Designing a minibinder against the DUF5076 protein of Parvularcula marina

The site on this target, a DUF5076 domain-containing protein from Parvularcula marina, mixes oily and charged chemistry. Aromatic and aliphatic side chains lie among acidic ones, with arginines nearby, on a surface that is part helix and part loop. A binder has to cover the nonpolar groups without stranding the polar ones, which give up water when a partner arrives.

Target sequence: MVCRTAKGPTQMNDSSPELDVDKSIREAEDARELARVWVANQQLAVVFDETLWDDPAAWGIFLADFMRHIRDAYVDRHGSPPEEVMKRIGEGLRAELASAEA

The starting binder is a helical protein of 84 residues: SREEYRRQLRRFGRQLERYRRVYGRLSPELKGYYGLVRWLHNKLEEALDDPETSPEAIALIYRVLRTEMRRLRREVEEELRAQQ

In silico complex, binder last:
């Protein structure tokens, strides 16, 4: 949920392009940031710790969980059927992976 | 077998509980990594609890968890040794 108060997009007071992180996460002693994902300069920009896990398959497990979180957000916001949301996400992923092989 | 993987899950769980007892002595970075390995442990548990999860998926998640448990053990031992 995005809530904007009466601040202009060019103002830096109390507003920033960075997504907010809940107080419970900011205060957690065990919190570890996995990645930052931005759109900047008309490009996708990804920053992450490539040493986070020794086995890259762990990134695959994480990505699946991330997809499920996205699914849940669509369900909560629109009442969308979860299976249809997951199907659409999967279609986008598979299309991009197949394109990269071409 | 699922039964063997369940035994391994419990063994890793006991090891994680031992590290939990020394958690306050760990660096913030290693505390975070402990949390990531804990998260993987939960993923294996969820996979074992779902009868529709394939044996191949269970084996993959198990191997990932085993790999990260070995690193976690090594790093915990190194940090505790450095404090002596």

All structures and outcomes here are model predictions, and none has been checked by experiment. Each candidate makes one substitution in the incumbent, the best design so far, and is compared with it. Substitutions always refer to the binder.

1. Glu68→Asn, in helix 3, is predicted to be damaging. Glutamate lies against target Trp53 and Asp54 and hydrogen-bonds to the backbone of Asp54 and Asp55. Asparagine only grazes Trp53, probably because it is too short to reach the loop backbone. Binder Thr67 also loses its contact with target Asp55, and binder Arg71 its salt bridge to Asp54.

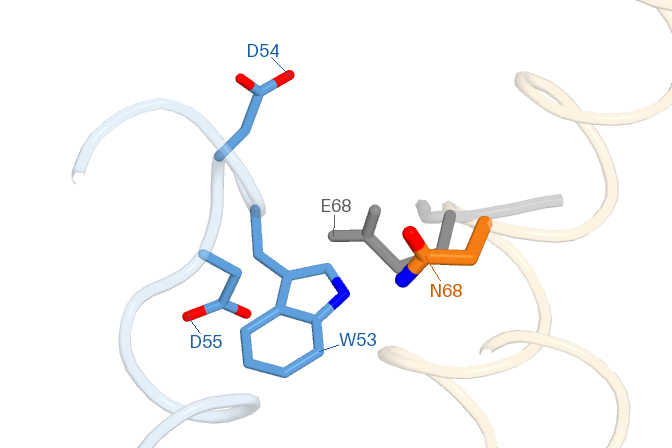
Glu68→Asn beside target Trp53, Asp54 and Asp55, with the old side chain in gray, the new one in orange and target residues in blue. Each close-up shows one of several predicted models, with close polar atoms joined by dashes; some don't hold up in repeat predictions, and the text doesn't count them.

2. With Val64→Ile, also in helix 3, the modelled interaction gets weaker. Both side chains rest on Ala57, Ala58 and Ile61 of the target helix, so the contacts do not explain the loss. One possibility is that the space is already filled and an extra carbon crowds it.

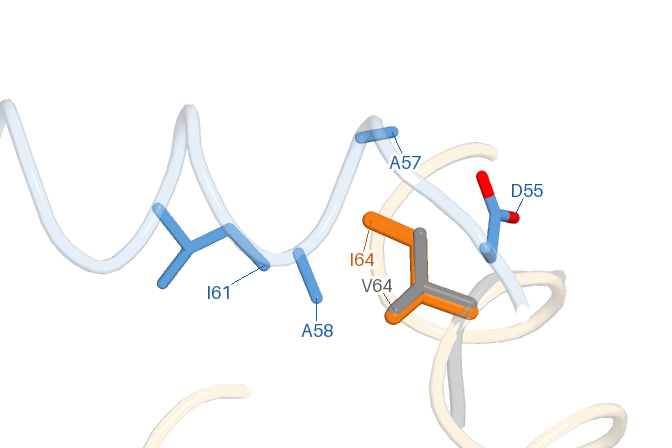
Val64→Ile with target Asp55, Ala57, Ala58 and Ile61.

3. Arg71→Gln makes the binder less likely to bind, by the model. From helix 3, arginine hydrogen-bonds to the backbone of target Thr51 and Leu52 and forms a salt bridge with Asp54, despite the like charge of target Arg32 nearby. With glutamine the binder cannot be placed reliably. A shorter, neutral side chain presumably cannot serve both the backbone and the acid.

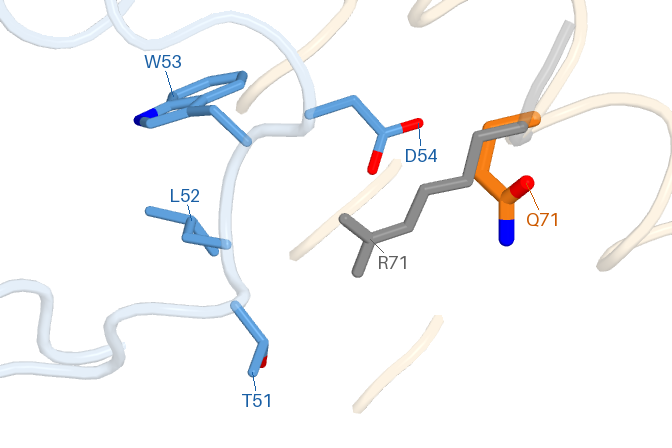
Arg71→Gln with target Thr51, Leu52, Trp53 and Asp54.

4. Leu60→Asp is predicted to be tolerated. This helix 3 leucine only brushes target Ala57 and Ile61, and aspartate makes no lasting contact. Binder Lys43 stops packing against target Asp65, at no evident cost. Position 60 appears peripheral, and the incumbent keeps leucine.

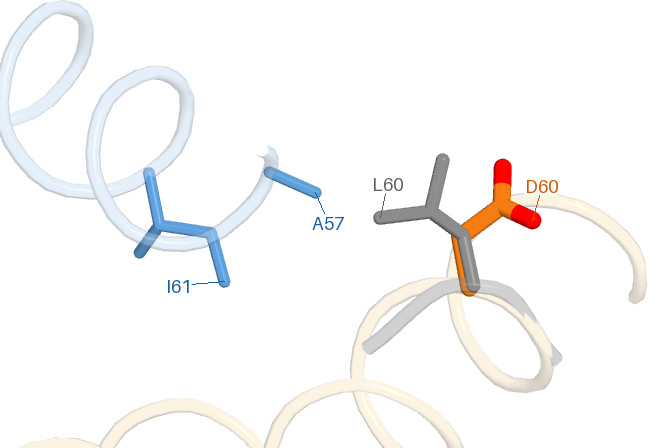
Leu60→Asp with target Ala57 and Ile61.

5. The modelled interface deteriorates sharply with Glu68→Lys. Glutamate's hydrogen bonds to the target loop give way to a complex with no dependable arrangement. A positive charge might seem a natural partner for target Asp54 and Asp55, but glutamate engages their backbone, where a carboxylate can accept hydrogen bonds from NH groups. Lysine can only donate them.

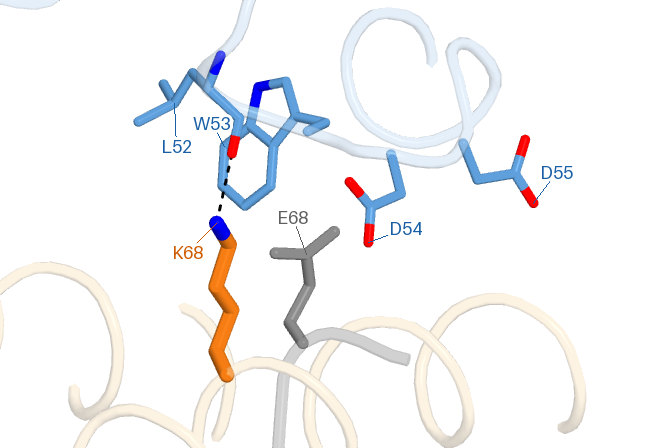
Glu68→Lys with target Leu52, Trp53, Asp54 and Asp55.

6. Glu68→Met weakens the modelled interaction. Methionine still lies against target Trp53 but makes no hydrogen bonds to the loop. Other contacts shift: binder Leu60, Val64 and Thr67 pick up target Ala57, Asp55 and Asp54, respectively, while binder Trp39, Lys43 and Thr67 stop packing on Trp53, Ile61 and Asp55. The rearranged packing apparently cannot make up for the polar attachment.

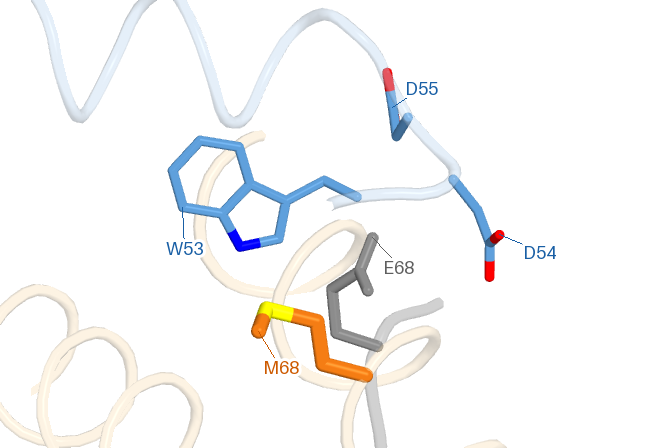
Glu68→Met with target Trp53, Asp54 and Asp55.

7. Arg74→Asn leaves the modelled interaction about as strong as before. This arginine, a turn beyond Arg71 in helix 3, has only a glancing contact with target Asp54, and asparagine has no persistent one. Merely being near an acid seems to add little, and the substitution is not adopted.

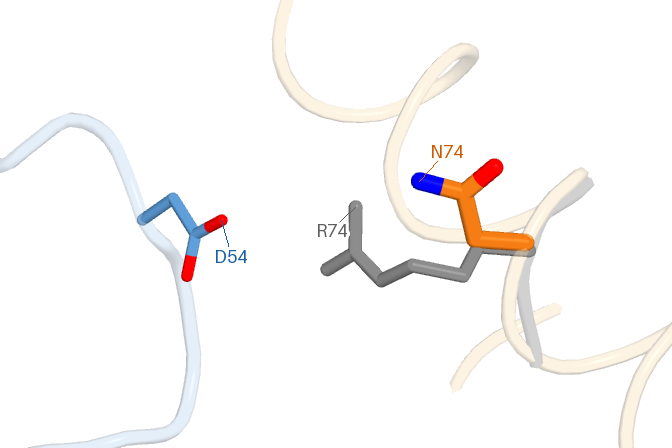
Arg74→Asn with target Asp54.

8. Arg71→Met is predicted to be severely damaging. The model finds no reliable placement once arginine's bonds to target Thr51, Leu52 and Asp54 are unavailable. Methionine is long and flexible but lacks charge and hydrogen-bond donors. Together with the glutamine result, this suggests that the guanidinium group matters, and that neither length nor polarity alone replaces it.

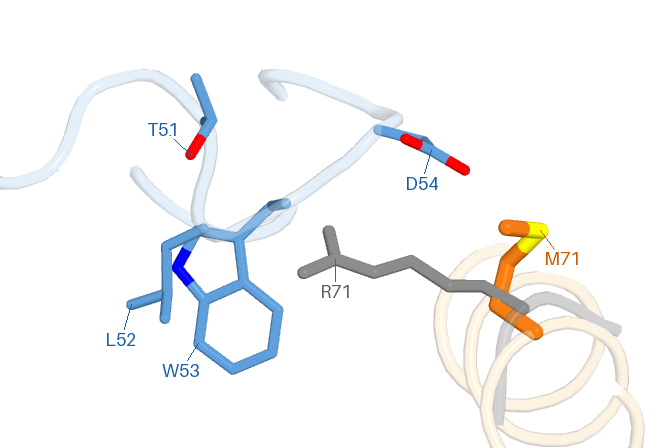
Arg71→Met with target Thr51, Leu52, Trp53 and Asp54.

9. After Leu40→Glu, in helix 2, the design is less likely to bind, by the model. Leucine lightly touches target Trp53 and Ile61. Glutamate skims these and Ala58, while binder Thr67 loses target Asp55. The likely cost is a charge placed against a nonpolar patch with no partner to compensate it.

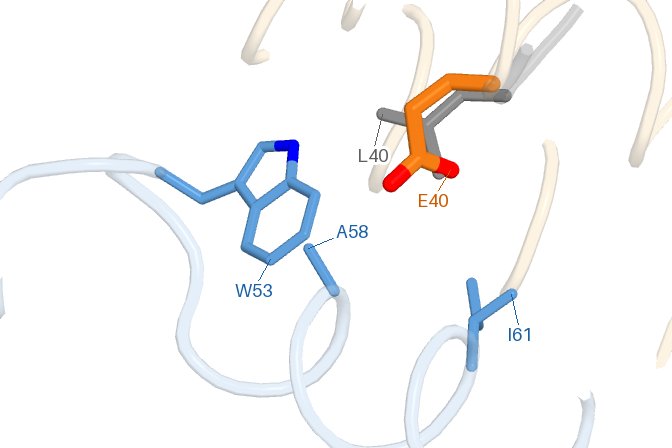
Leu40→Glu with target Trp53, Ala58 and Ile61.

10. Tyr23→Ala, in helix 1, makes no appreciable difference to the modelled interface. Tyrosine just reaches target Glu29 and Asp30, whereas alanine has no stable contact. The ring seems to contribute little in this setting, and it stays in the incumbent.

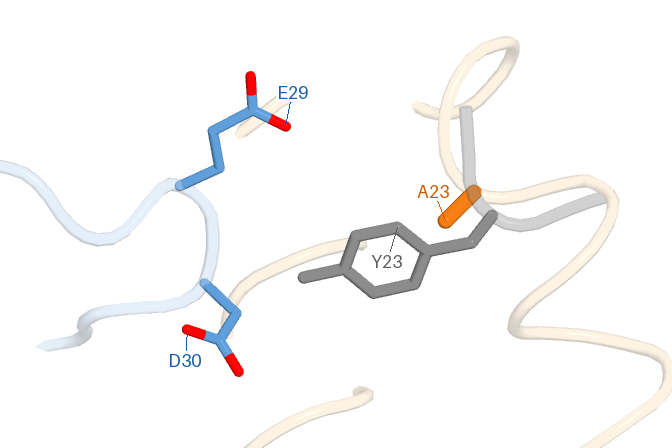
Tyr23→Ala with target Glu29 and Asp30.

11. Leu36→Asp, in helix 2, is tolerated in the prediction. Leucine sits against target Leu34 and Leu52. Aspartate instead contacts Arg32 and Trp53 and forms a salt bridge with Arg32, while binder Lys43 no longer packs against target Asp65. The new charge pair may simply offset the lost hydrophobic contact. The incumbent is unchanged.

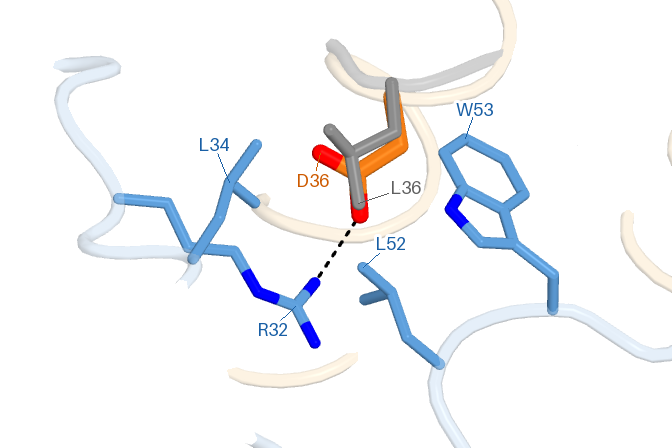
Leu36→Asp with target Arg32, Leu34, Leu52 and Trp53.

12. With Glu68→Leu, the design is far less likely to bind, by the model. No trustworthy complex emerges to replace the one in which glutamate holds target Asp54 and Asp55. Like methionine, leucine cannot hydrogen-bond to that backbone. Its branched shape may also fit less well, although no contacts are available to confirm this.

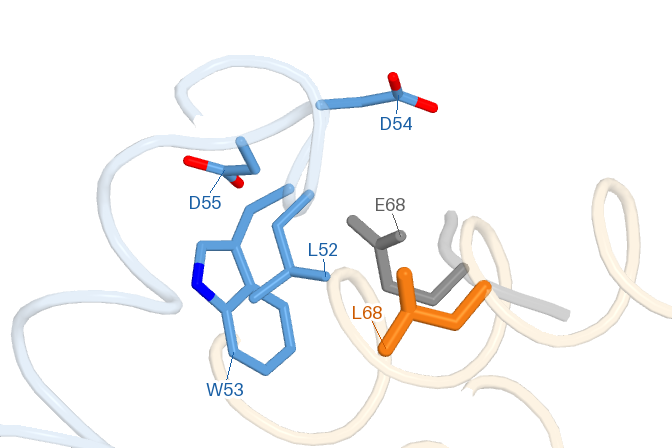
Glu68→Leu with target Leu52, Trp53, Asp54 and Asp55.

13. Leu36→Pro is predicted to be advantageous. Proline gives up leucine's contact with target Leu34, keeps Leu52 and adds Arg32 and Trp53. Elsewhere, binder Arg20 gains a salt bridge to target Glu29, binder Tyr23 hydrogen-bonds to the backbone of Glu29, and the backbone of binder Gly32 hydrogen-bonds to target Arg32. Binder Thr67 loses target Asp55. Proline usually disturbs helices, but here its compact ring, or a local bend, may let the binder settle closer to the target loops. This candidate becomes the incumbent.

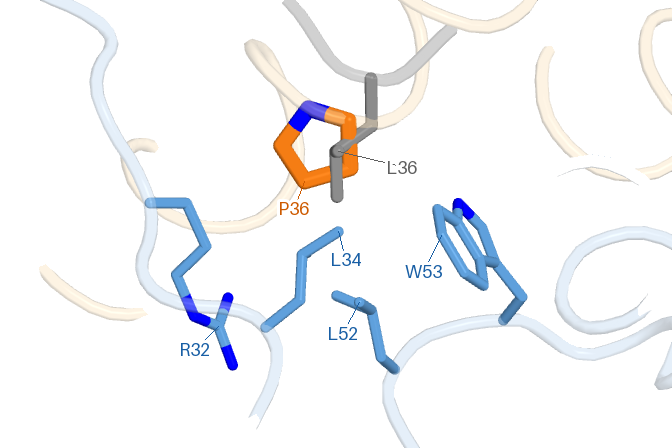
Leu36→Pro with target Arg32, Leu34, Leu52 and Trp53.

14. Lys43→Met, in helix 2, neither strengthens nor weakens the modelled interaction noticeably. Lysine packs against target Ile61 and pairs with Asp65, but also sits near the positive Arg68. Methionine packs against Ile61 and Asp65, and the bridge from binder Arg20 to target Glu29 disappears. Removing an attraction and a repulsion together may leave little net change. Lysine is retained.

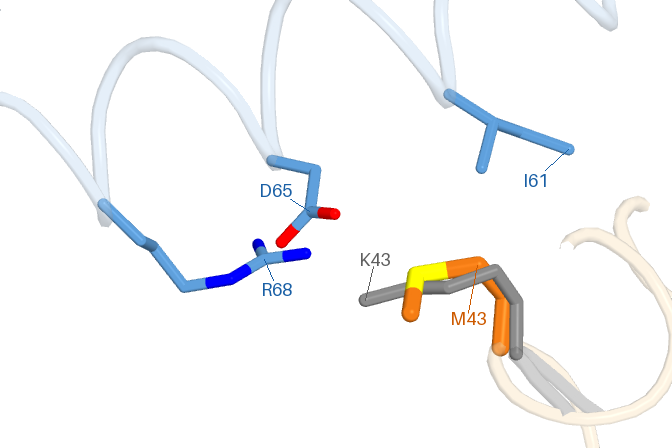
Lys43→Met with target Ile61, Asp65 and Arg68.

15. The prediction for Glu45→Gln is neutral. Neither side chain at this helix 2 position has a sustained contact with the target. Removing a negative charge away from the interface brings no evident benefit, even against an acidic site, so glutamate remains.

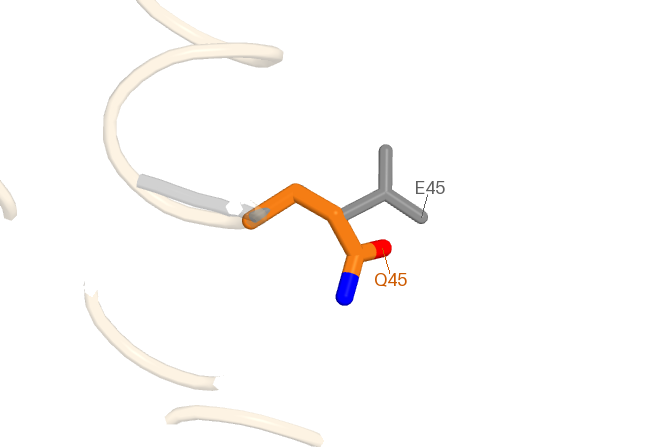
Close-up of Glu45→Gln, with no target residue near enough to be drawn.

16. Arg20→Phe, in helix 1, is predicted to be tolerated. Arginine's salt bridge to target Glu29 is replaced by a faint contact from the ring, and binder Tyr23 now packs against target Asp30. That bridge therefore seems dispensable and is unlikely to account alone for the gain with Pro36. The incumbent keeps arginine.

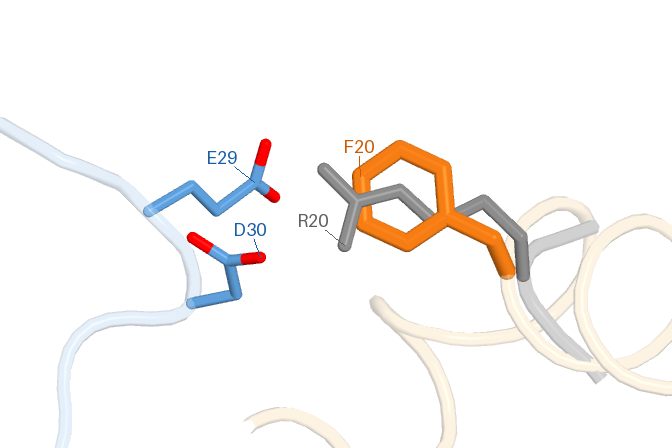
Arg20→Phe with target Glu29 and Asp30.

17. With Tyr33→Asn, in helix 2, the modelled interface is about as good as before. Tyrosine leans on target Leu52, whereas asparagine hydrogen-bonds to target Arg32. Where a hydrophobic and a charged residue are both within reach, either kind of contact appears to serve. Tyrosine is kept.

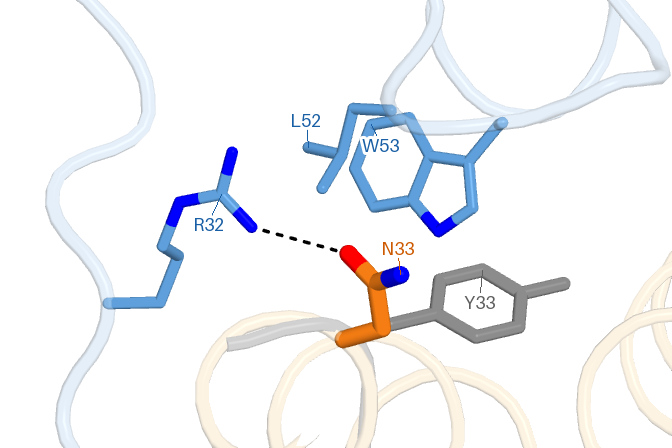
Tyr33→Asn with target Arg32, Leu52 and Trp53.

18. The modelled interface improves with Trp39→Tyr, in helix 2. In the incumbent, tryptophan packs against target Trp53, Ile61, Phe62 and Asp65. Tyrosine keeps Trp53 and Phe62 and hydrogen-bonds to Asp65, as tryptophan did in the starting design, while binder Leu40 gains packing on target Ile61. The smaller ring may preserve the aromatic contacts, present its hydroxyl to the acid and leave room for the leucine. The substitution joins Pro36 in the incumbent.

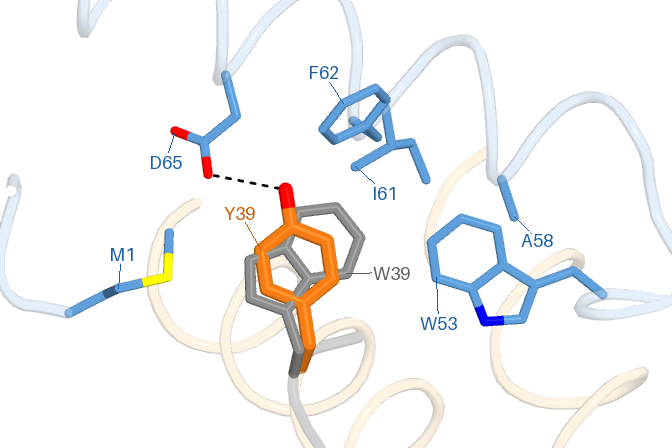
Trp39→Tyr with target Met1, Trp53, Ala58, Ile61, Phe62 and Asp65.

19. Leu60→Thr leaves the design about equally likely to bind, by the model. Leucine's marginal contact with target Ala57 disappears, and threonine makes no regular contact of its own. As with aspartate, the position seems indifferent to a smaller, polar residue. The incumbent stands.

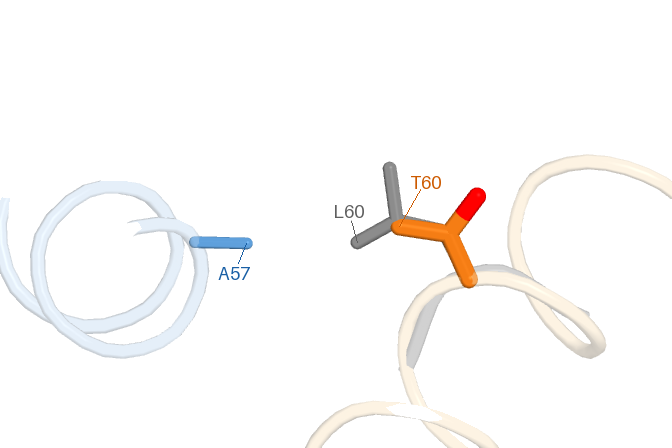
Leu60→Thr with target Ala57.

The best design overall is candidate 18, carrying Leu36→Pro and Trp39→Tyr. It is predicted to be far more likely to bind than the starting design, and its interface is modelled with confidence.

Final sequence: SREEYRRQLRRFGRQLERYRRVYGRLSPELKGYYGPVRYLHNKLEEALDDPETSPEAIALIYRVLRTEMRRLRREVEEELRAQQ

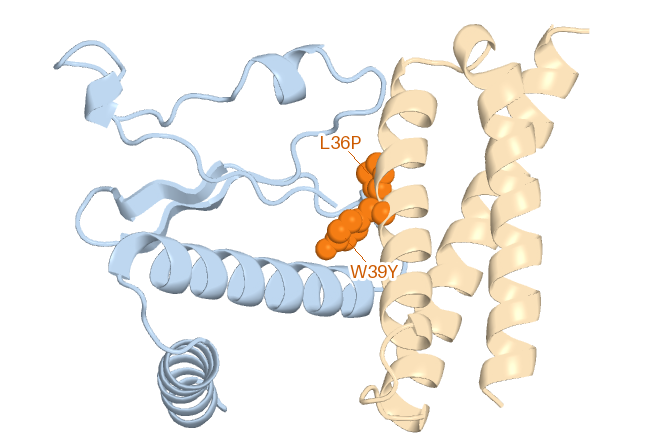
The whole final complex, with the target in pale blue, the binder in pale orange and side chains that differ from the start as orange spheres.

Against this target, the predictions favor precise polar contacts to the loop from Thr51 to Asp55. Binder Glu68 holds the backbone of Asp54 and Asp55, while binder Arg71 holds that of Thr51 and Leu52 and pairs with the Asp54 side chain. Every replacement tried at either position is predicted to be damaging, so choosing residues by the loop's net charge alone is a poor guide.

Beside the loop, the model favors closely fitted nonpolar side chains. Binder Val64 and Leu40, supported by binder Ile61, cover the patch formed by target Trp53, Ala57, Ala58 and Ile61. Avoid enlarging Val64 to isoleucine or placing an acid at position 40. Compact proline is preferred at position 36, against target Arg32, Leu52 and Trp53. At position 39, tyrosine offers a ring for target Trp53 and Phe62 and a hydrogen-bond donor for Asp65. Binder positions 20, 23, 33, 43, 45, 60 and 74 accept the substitutions tried without a predicted gain, which makes them the likeliest places to allow variation.